# Side-chain changes in a minibinder for THEM4

We begin with a 94-residue minibinder that lays two helices against a surface of loops and strands on its target, the acyl-coenzyme A thioesterase THEM4 from Gammaproteobacteria.

Here is the target: MQQQRAIQDQIPNNHCYGCGTENELGLQIKSYWQSESQASCMFTPSHYHCAGPTHFLNGGIISTIIDCHCVCMAIAKGYQMQGQEVGVGEPVWFATGSLNVSFLKPVWLTQSVHLTANIVEASAKKIVVECELHSQGEICCKAEVVAVKVPNEWFG

And here is the starting design: QSEYFYDEFKALKYPYENLQEIREGIEADEPGYYEQGLKTAESADYYLKEFKKYIKKELKDDSEEEKEFKELYKKAKKELKKVKKVLKEKKEEQ

A model of the two together, with the target as the first chain:
Amino acid sequence: MQQQRAIQDQIPNNHCYGCGTENELGLQIKSYWQSESQASCMFTPSHYHCAGPTHFLNGGIISTIIDCHCVCMAIAKGYQMQGQEVGVGEPVWFATGSLNVSFLKPVWLTQSVHLTANIVEASAKKIVVECELHSQGEICCKAEVVAVKVPNEWFG
Amino acid sequence: QSEYFYDEFKALKYPYENLQEIREGIEADEPGYYEQGLKTAESADYYLKEFKKYIKKELKDDSEEEKEFKELYKKAKKELKKVKKVLKEKKEEQ
Repeated sequence: MQQQRAIQDQIPNNHCYGCGTENELGLQIKSYWQSESQASCMFTPSHYHCAGPTHFLNGGIISTIIDCHCVCMAIAKGYQMQGQEVGVGEPVWFATGSLNVSFLKPVWLTQSVHLTANIVEASAKKIVVECELHSQGEICCKAEVVAVKVPNEWFG
Repeated sequence: QSEYFYDEFKALKYPYENLQEIREGIEADEPGYYEQGLKTAESADYYLKEFKKYIKKELKDDSEEEKEFKELYKKAKKELKKVKKVLKEKKEEQ
């Protein structure tokens, strides 16, 4: 099997804190397709990503990586639906329309986390993605992200 | 064995387990494991330094707790070296 490029590595001109390859101070998450509608992301927190209780991963960091993983999937799907390779031709951008995260169990700061997300609805203007965050093989968070298509003028 | 010892022991145990998982994924050419391995090694390097300080400062010399932490620290440091080796090998294959 040929080595897959991360979704984020194919999206040009992205300065997002969570997923932008152009943001050297950001989290720079990487997402990889597992099937036509499912992608995964592995994230290893740094020590400063802690919550108030320092052994746990900050809920905002959790929300950020979920949001960006799902929106990047939506961007890639948007290119695909227009018959384009990701990042090639006219830009396709989606932004977060809604982000709903249920925090079911605390996540240890020192344990790498695994995101698995599935596109459950796709149209030209709206893509809905469901996501689970696993730590130590247990589901710690569940989420739904609604990504909405935005004008290219937002990105210059 | 206090709750404080248990929490700090987990804090070192998880980086060790992360290193094992990431090394296996890198060796199997699993997507994303090389890039994530760079971050995992950096995180592990930080925590190993912190736990070396913890063992020195907070644990009684020759206690059972010190022995357990030192054993885990040695395992984790050895695993970090293995991860750094596979990362270097994969970089050279590019």

Along the binder's first helix, D7, K10, Y14, P15 and N18 meet target loops that include H55, W108 and the stretch from T110 to S112. Further on, binder E21 and I22 reach the target's strand residues H114 and M42. The second helix lies across target M42, T44 and H47, and the binder loop between the helices touches target Y32.

The structures we discuss, and every verdict on whether a mutation helps, harms or leaves binding alone, are computed rather than measured. At each step we mutate the best design so far, which we call the parent sequence, and compare the variant with it.

## E21D

We start with E21D, in the first helix, and predicted binding is essentially unchanged. The glutamate hydrogen-bonds to target H114. Aspartate keeps the charge but is one carbon shorter, and it finds no lasting partner. Binder N18 also loses hydrogen bonds, while binder K39 gains packing on target T44. The bond to H114 appears dispensable, but with no advantage to the change, we keep E21.

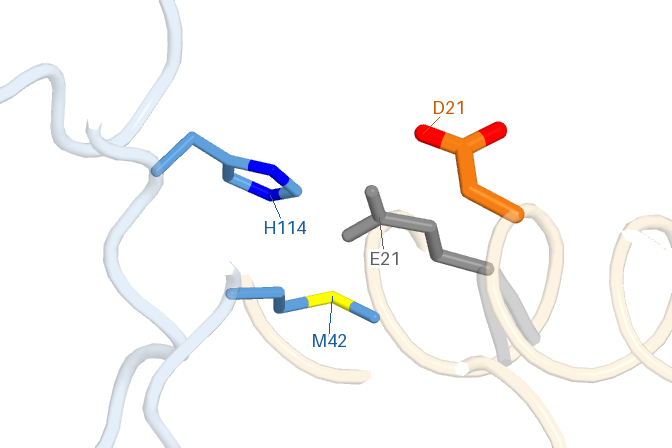
E21D is shown near target M42 and H114, with the old side chain in gray, the new one in orange and target residues in blue. Each close-up shows one of several predicted models, with close polar atoms joined by dashes; the text follows the consensus of the predictions, so the two can differ.

## Y14A

Y14A leaves the modelled interface about as good as before. The tyrosine, on the first helix, rests against target W108, T110, Q111 and Q136 and hydrogen-bonds to Q136, whereas alanine only grazes the last three. A new backbone hydrogen bond from binder A11 to target T110 may offset some of the loss. So a well-connected side chain need not be essential. The parent sequence stays as it is.

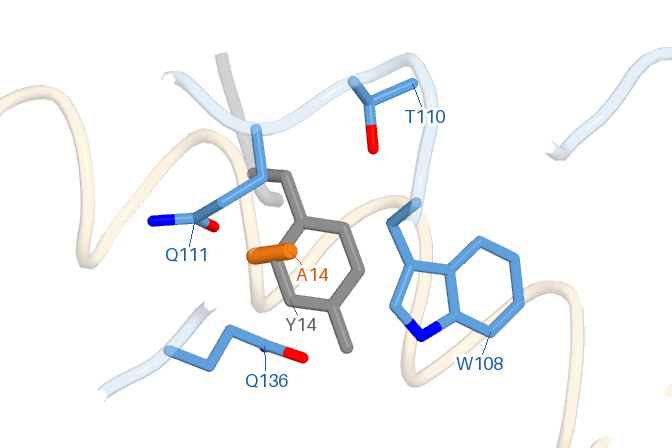
Y14A is shown with target W108, T110, Q111 and Q136.

## Y47Q

On the second helix, Y47Q is predicted to weaken binding severely. The tyrosine packs against target H47 and T110, and with glutamine the binder can no longer be placed reliably. A flexible, polar amide is probably a poor substitute for the broad ring that touches both loop residues. We keep the tyrosine.

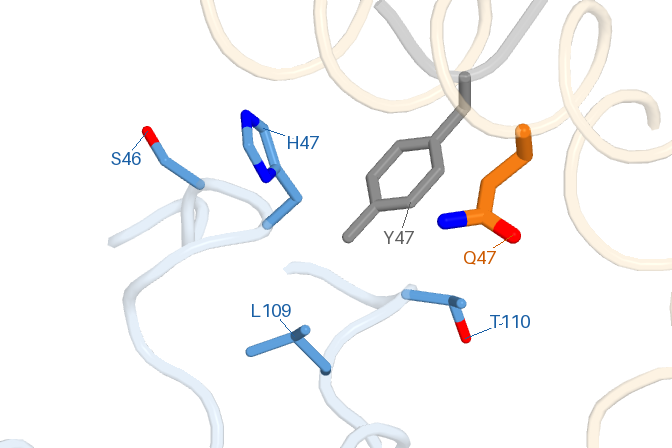
Y47Q appears beside target S46, H47, L109 and T110.

## D7A

With D7A, near the start of the first helix, the design is predicted to bind worse. The aspartate lies against target H55, while the alanine variant has no dependable bound arrangement. A lone methyl group may be too short to reach that loop, though we have no trustworthy contacts to confirm it. We set this variant aside.

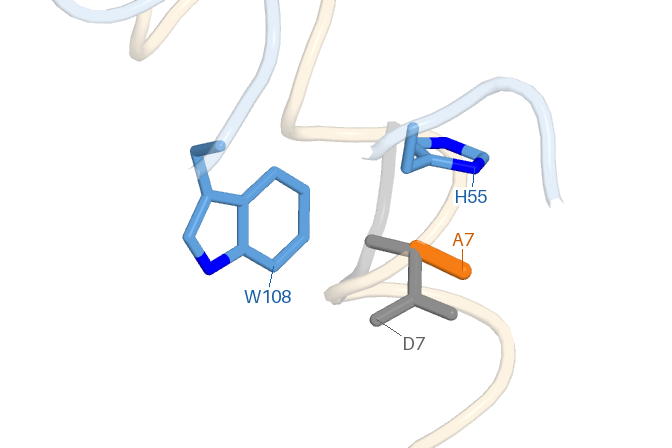
D7A is laid onto the earlier design's pose, next to target H55 and W108.

## D7V and K39N

Now we pair D7V with K39N, and the predicted effect is negative. In the parent sequence, D7 touches target H55, and K39 on the second helix hydrogen-bonds to the backbone of target L27. The variant's placement is uncertain. Valine is short and less suited to helices, and asparagine lacks lysine's reach, so either could be responsible. Neither is carried forward.

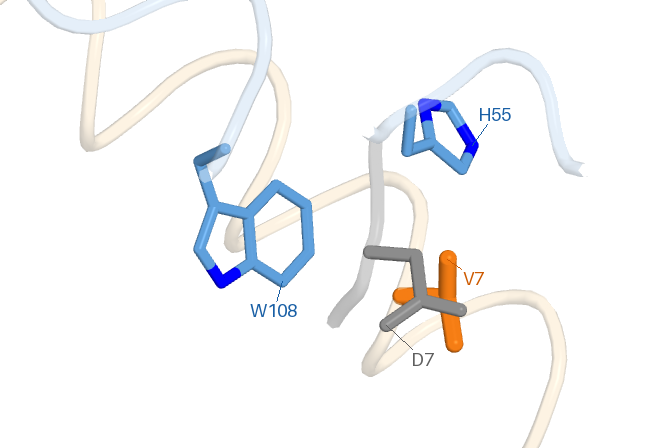
D7V is shown with target H55 and W108.

## Q36R

Q36R is predicted to diminish binding sharply. From the second helix, the glutamine both packs against target M42 and hydrogen-bonds to target T44. With arginine, no convincing complex emerges. We might infer that a longer, charged side chain fits badly where a neutral amide sits close to the target's strand. Q36 stays.

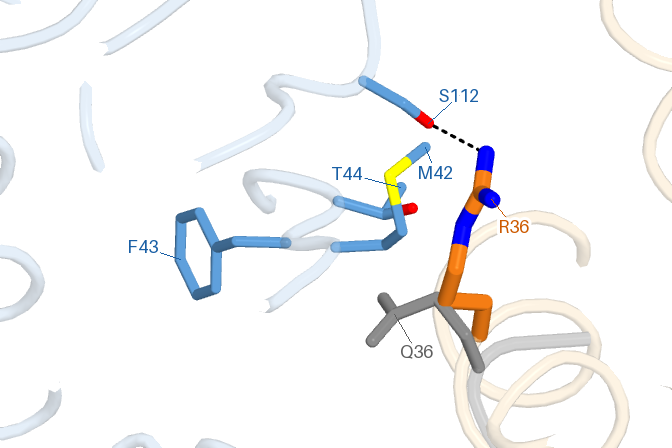
Q36R is drawn with target M42, F43, T44 and S112.

## D7E and Y33R

When D7E and Y33R come together, the modelled interface deteriorates. Beforehand, binder D7 meets target H55, and binder Y33, on the second helix, leans on target M42. Afterwards, we cannot say where the binder sits. Trading an aromatic ring for a charge beside methionine is a plausible cost, but the longer acid at position 7 may contribute too. We keep neither.

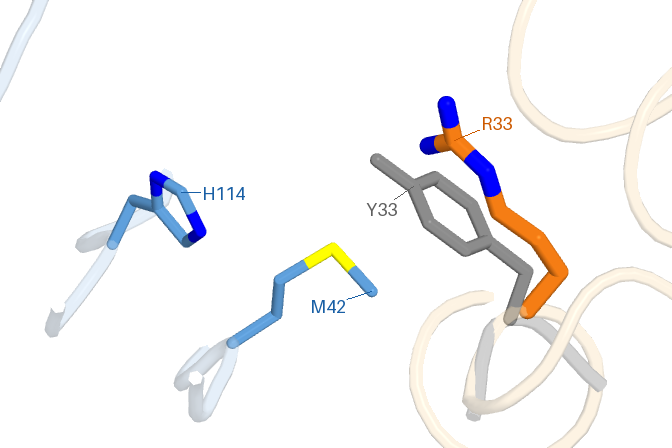
Y33R is shown near target M42 and H114.

## Q36A and Y46K

The variant carrying Q36A and Y46K, both on the second helix, is predicted to bind worse. It gives up the amide that engages target M42 and T44, along with the ring that lies against target H47, and its position on the target is unresolved. Both losses could matter, and this step cannot separate them. The parent sequence is unchanged.

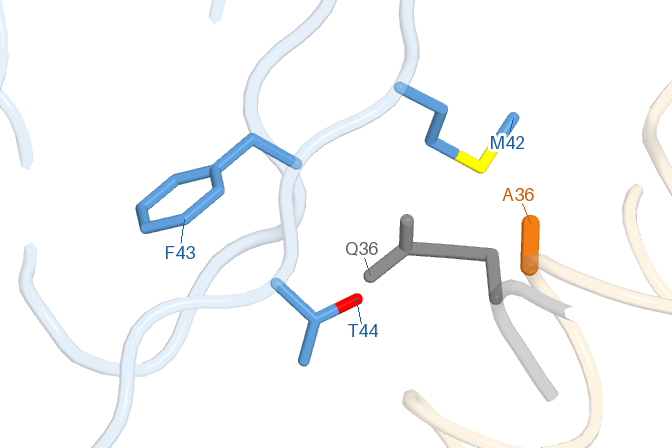
Q36A appears with target M42, F43 and T44.

## T40A

T40A, on the second helix, is predicted to strengthen binding. Threonine hydrogen-bonds to target T44, which alanine merely brushes. Binder K39 now packs against that same residue, while binder Y14 loses its packing on target T110 and binder N18 loses hydrogen bonds to target T110 and Q111.

These contacts do not readily explain the gain. Alanine favors helices, and its small size may let this one settle more comfortably. T40A joins the parent sequence.

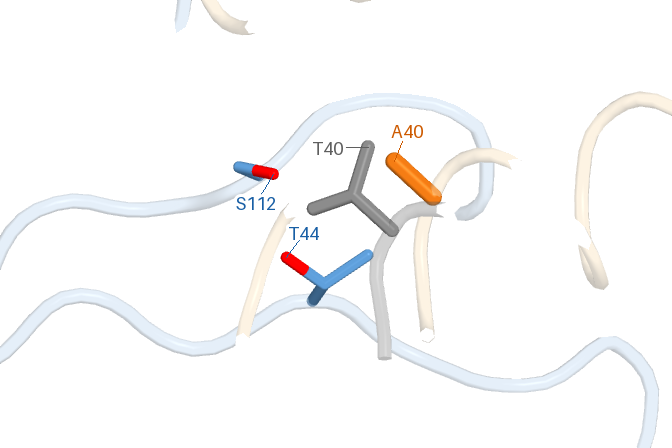
T40A is shown beside target T44 and S112.

## P15L and P31K

We next combine P15L with P31K, and the modelled interface improves greatly. The partners stay the same: leucine in the first helix packs against target T110, and lysine in the connecting loop against target Y32, just as the prolines do. Binder D7 loses packing it has against target W108 in the parent sequence.

Proline cannot donate a backbone hydrogen bond, so replacing it within a helix may steady the binder. Still, we cannot credit either mutation alone. Both go forward.

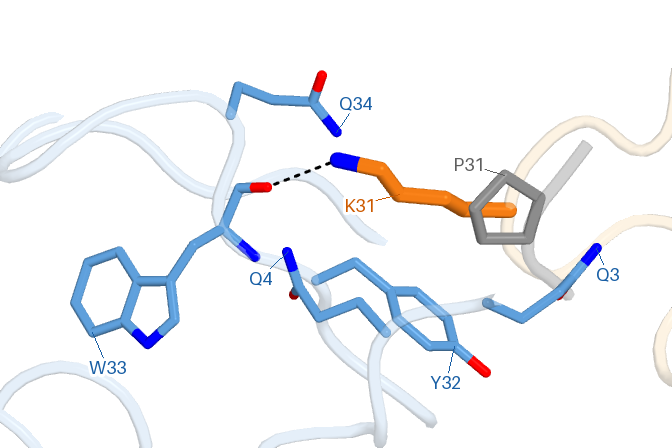
P31K is drawn with target Q3, Q4, Y32, W33 and Q34.

## E30I

For E30I, in the connecting loop, the predicted effect is neutral. Neither glutamate nor isoleucine keeps in touch with the target, which probably explains why swapping a charge for a hydrophobic group matters so little. Elsewhere, target Q136 exchanges its hydrogen bond with binder Y14 for one with binder E17. We retain E30.

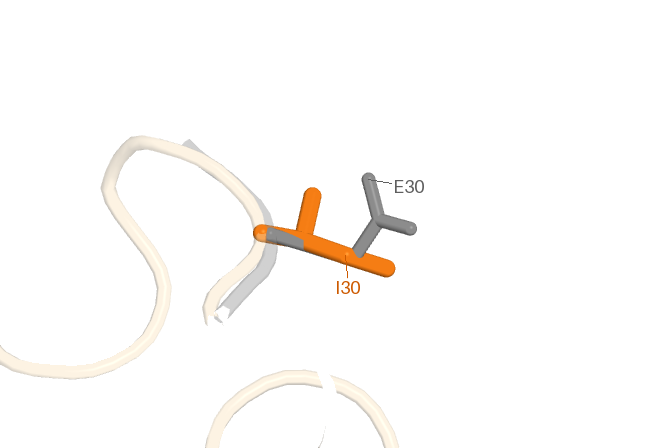
E30I is shown with no target residue close enough to draw.

## D7M

D7M is predicted to boost binding. In the current parent sequence, the aspartate only skims target H55 and W108. Methionine packs against both and reaches target F56 as well. Its long, flexible, nonpolar side chain seems to suit this cluster of rings, offering reach that alanine lacks.

The gain comes even though binder A11 loses its packing on target H55 and binder Y14 its hydrogen bond to target Q136. M7 enters the parent sequence.

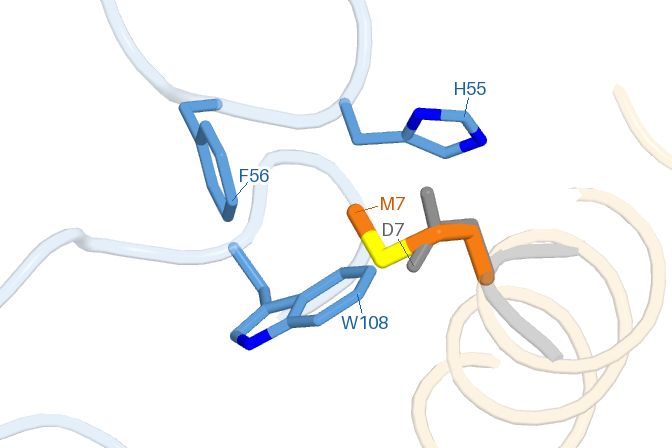
D7M appears with target H55, F56 and W108.

## I22V

Predicted binding holds roughly level with I22V, late in the first helix. Isoleucine packs against target M42, and valine, one carbon smaller, scarcely reaches it. Binder E17 gains a hydrogen bond to target Q136. Perhaps the trimming is tolerated because binder Y33 and Q36 also cover that methionine. We stay with I22.

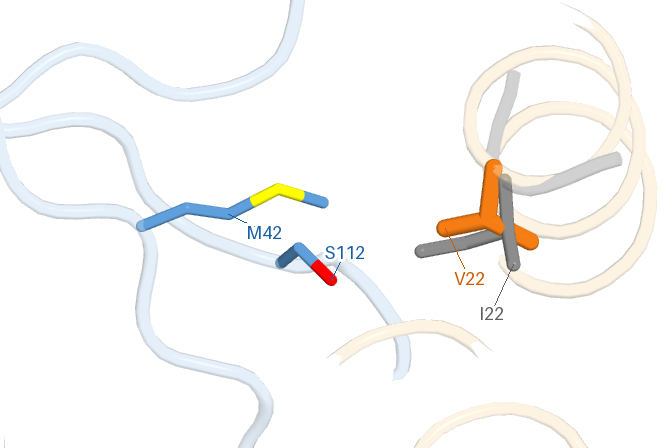
I22V is shown near target M42 and S112.

## M7I and L15R

Together, M7I and L15R have a strongly negative predicted effect. Isoleucine still meets target H55 and W108 but misses F56, and arginine takes over leucine's contact with target T110. Further along the first helix, N18 loses its packing and backbone hydrogen bond with target S112.

New contacts from binder E8, A11 and E17 apparently do not compensate. The cause could be the shorter, branched side chain at position 7, the charge at 15, or both. We keep M7 and L15.

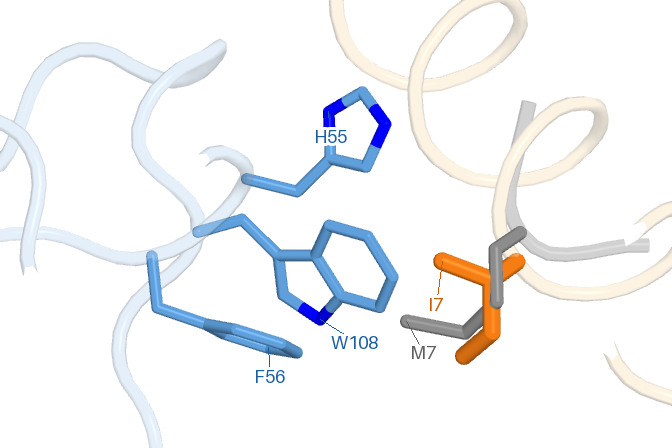
M7I is drawn beside target H55, F56 and W108.

## A40N

With A40N, the binder is predicted to bind far worse. Like alanine, asparagine makes only glancing contact with target T44. Neighboring binder K39, however, stops packing there and hydrogen-bonds to the backbone of target L27, as it does in the starting design with threonine at 40. That pattern suggests a preference for a small, helix-favoring residue, although the contacts hardly account for the size of the drop. Alanine stays.

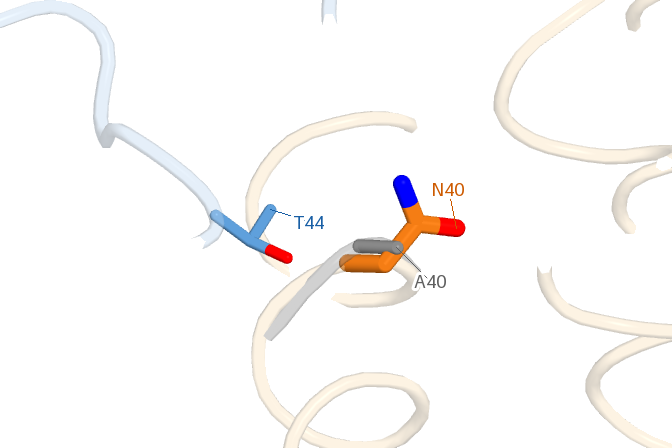
A40N is shown with target T44.

## N18Y

The modelled interface deteriorates badly with N18Y. This first-helix asparagine nestles against target Q111 and S112, hydrogen-bonding to both the backbone and the side chain of the serine. The tyrosine variant yields no reliable placement. A bulky ring probably cannot reproduce those short-range bonds and may crowd the loop. We keep N18.

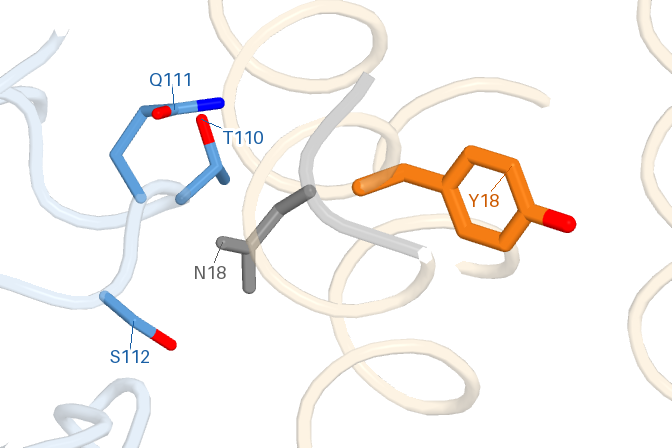
N18Y is laid onto the earlier design's pose, beside target T110, Q111 and S112.

## The resulting design

The best design of the series carries D7M, P15L, P31K and T40A. It is predicted to bind far better than the starting design, and its interface is modelled with confidence.

Its sequence is: QSEYFYMEFKALKYLYENLQEIREGIEADEKGYYEQGLKAAESADYYLKEFKKYIKKELKDDSEEEKEFKELYKKAKKELKKVKKVLKEKKEEQ

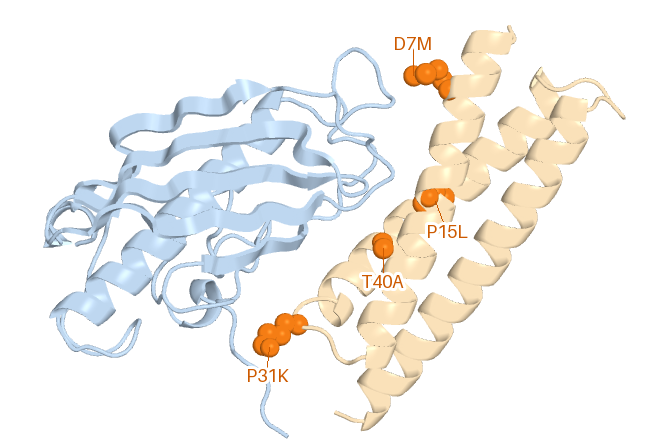
The whole final complex shows the target in pale blue, the binder in pale orange and the side chains that differ from the start as orange spheres.

## What this target wants from a binder

On the binder's first helix, the predictions favor a long, flexible hydrophobic residue at position 7, against target H55, F56 and W108, and a compact amide at 18 to hydrogen-bond with target S112. They also favor leucine at 15 and lysine at loop position 31 over prolines, judged as a pair.

On the second helix, they favor glutamine at 36 for target M42 and T44, a small alanine at 40, and an aromatic ring at 47 against target H47 and T110. Binder Y33 and Y46 seem worth keeping, though each is changed only alongside another mutation. Binder positions 14, 21, 22 and 30 tolerate the substitutions we see here.

The predictions argue against alanine at binder position 7, tyrosine at 18, arginine at 36, asparagine at 40 and glutamine at 47, and against combining isoleucine at 7 with arginine at 15. Overall, the size and shape of a side chain appear to be a better guide to predicted binding than the number of contacts it makes.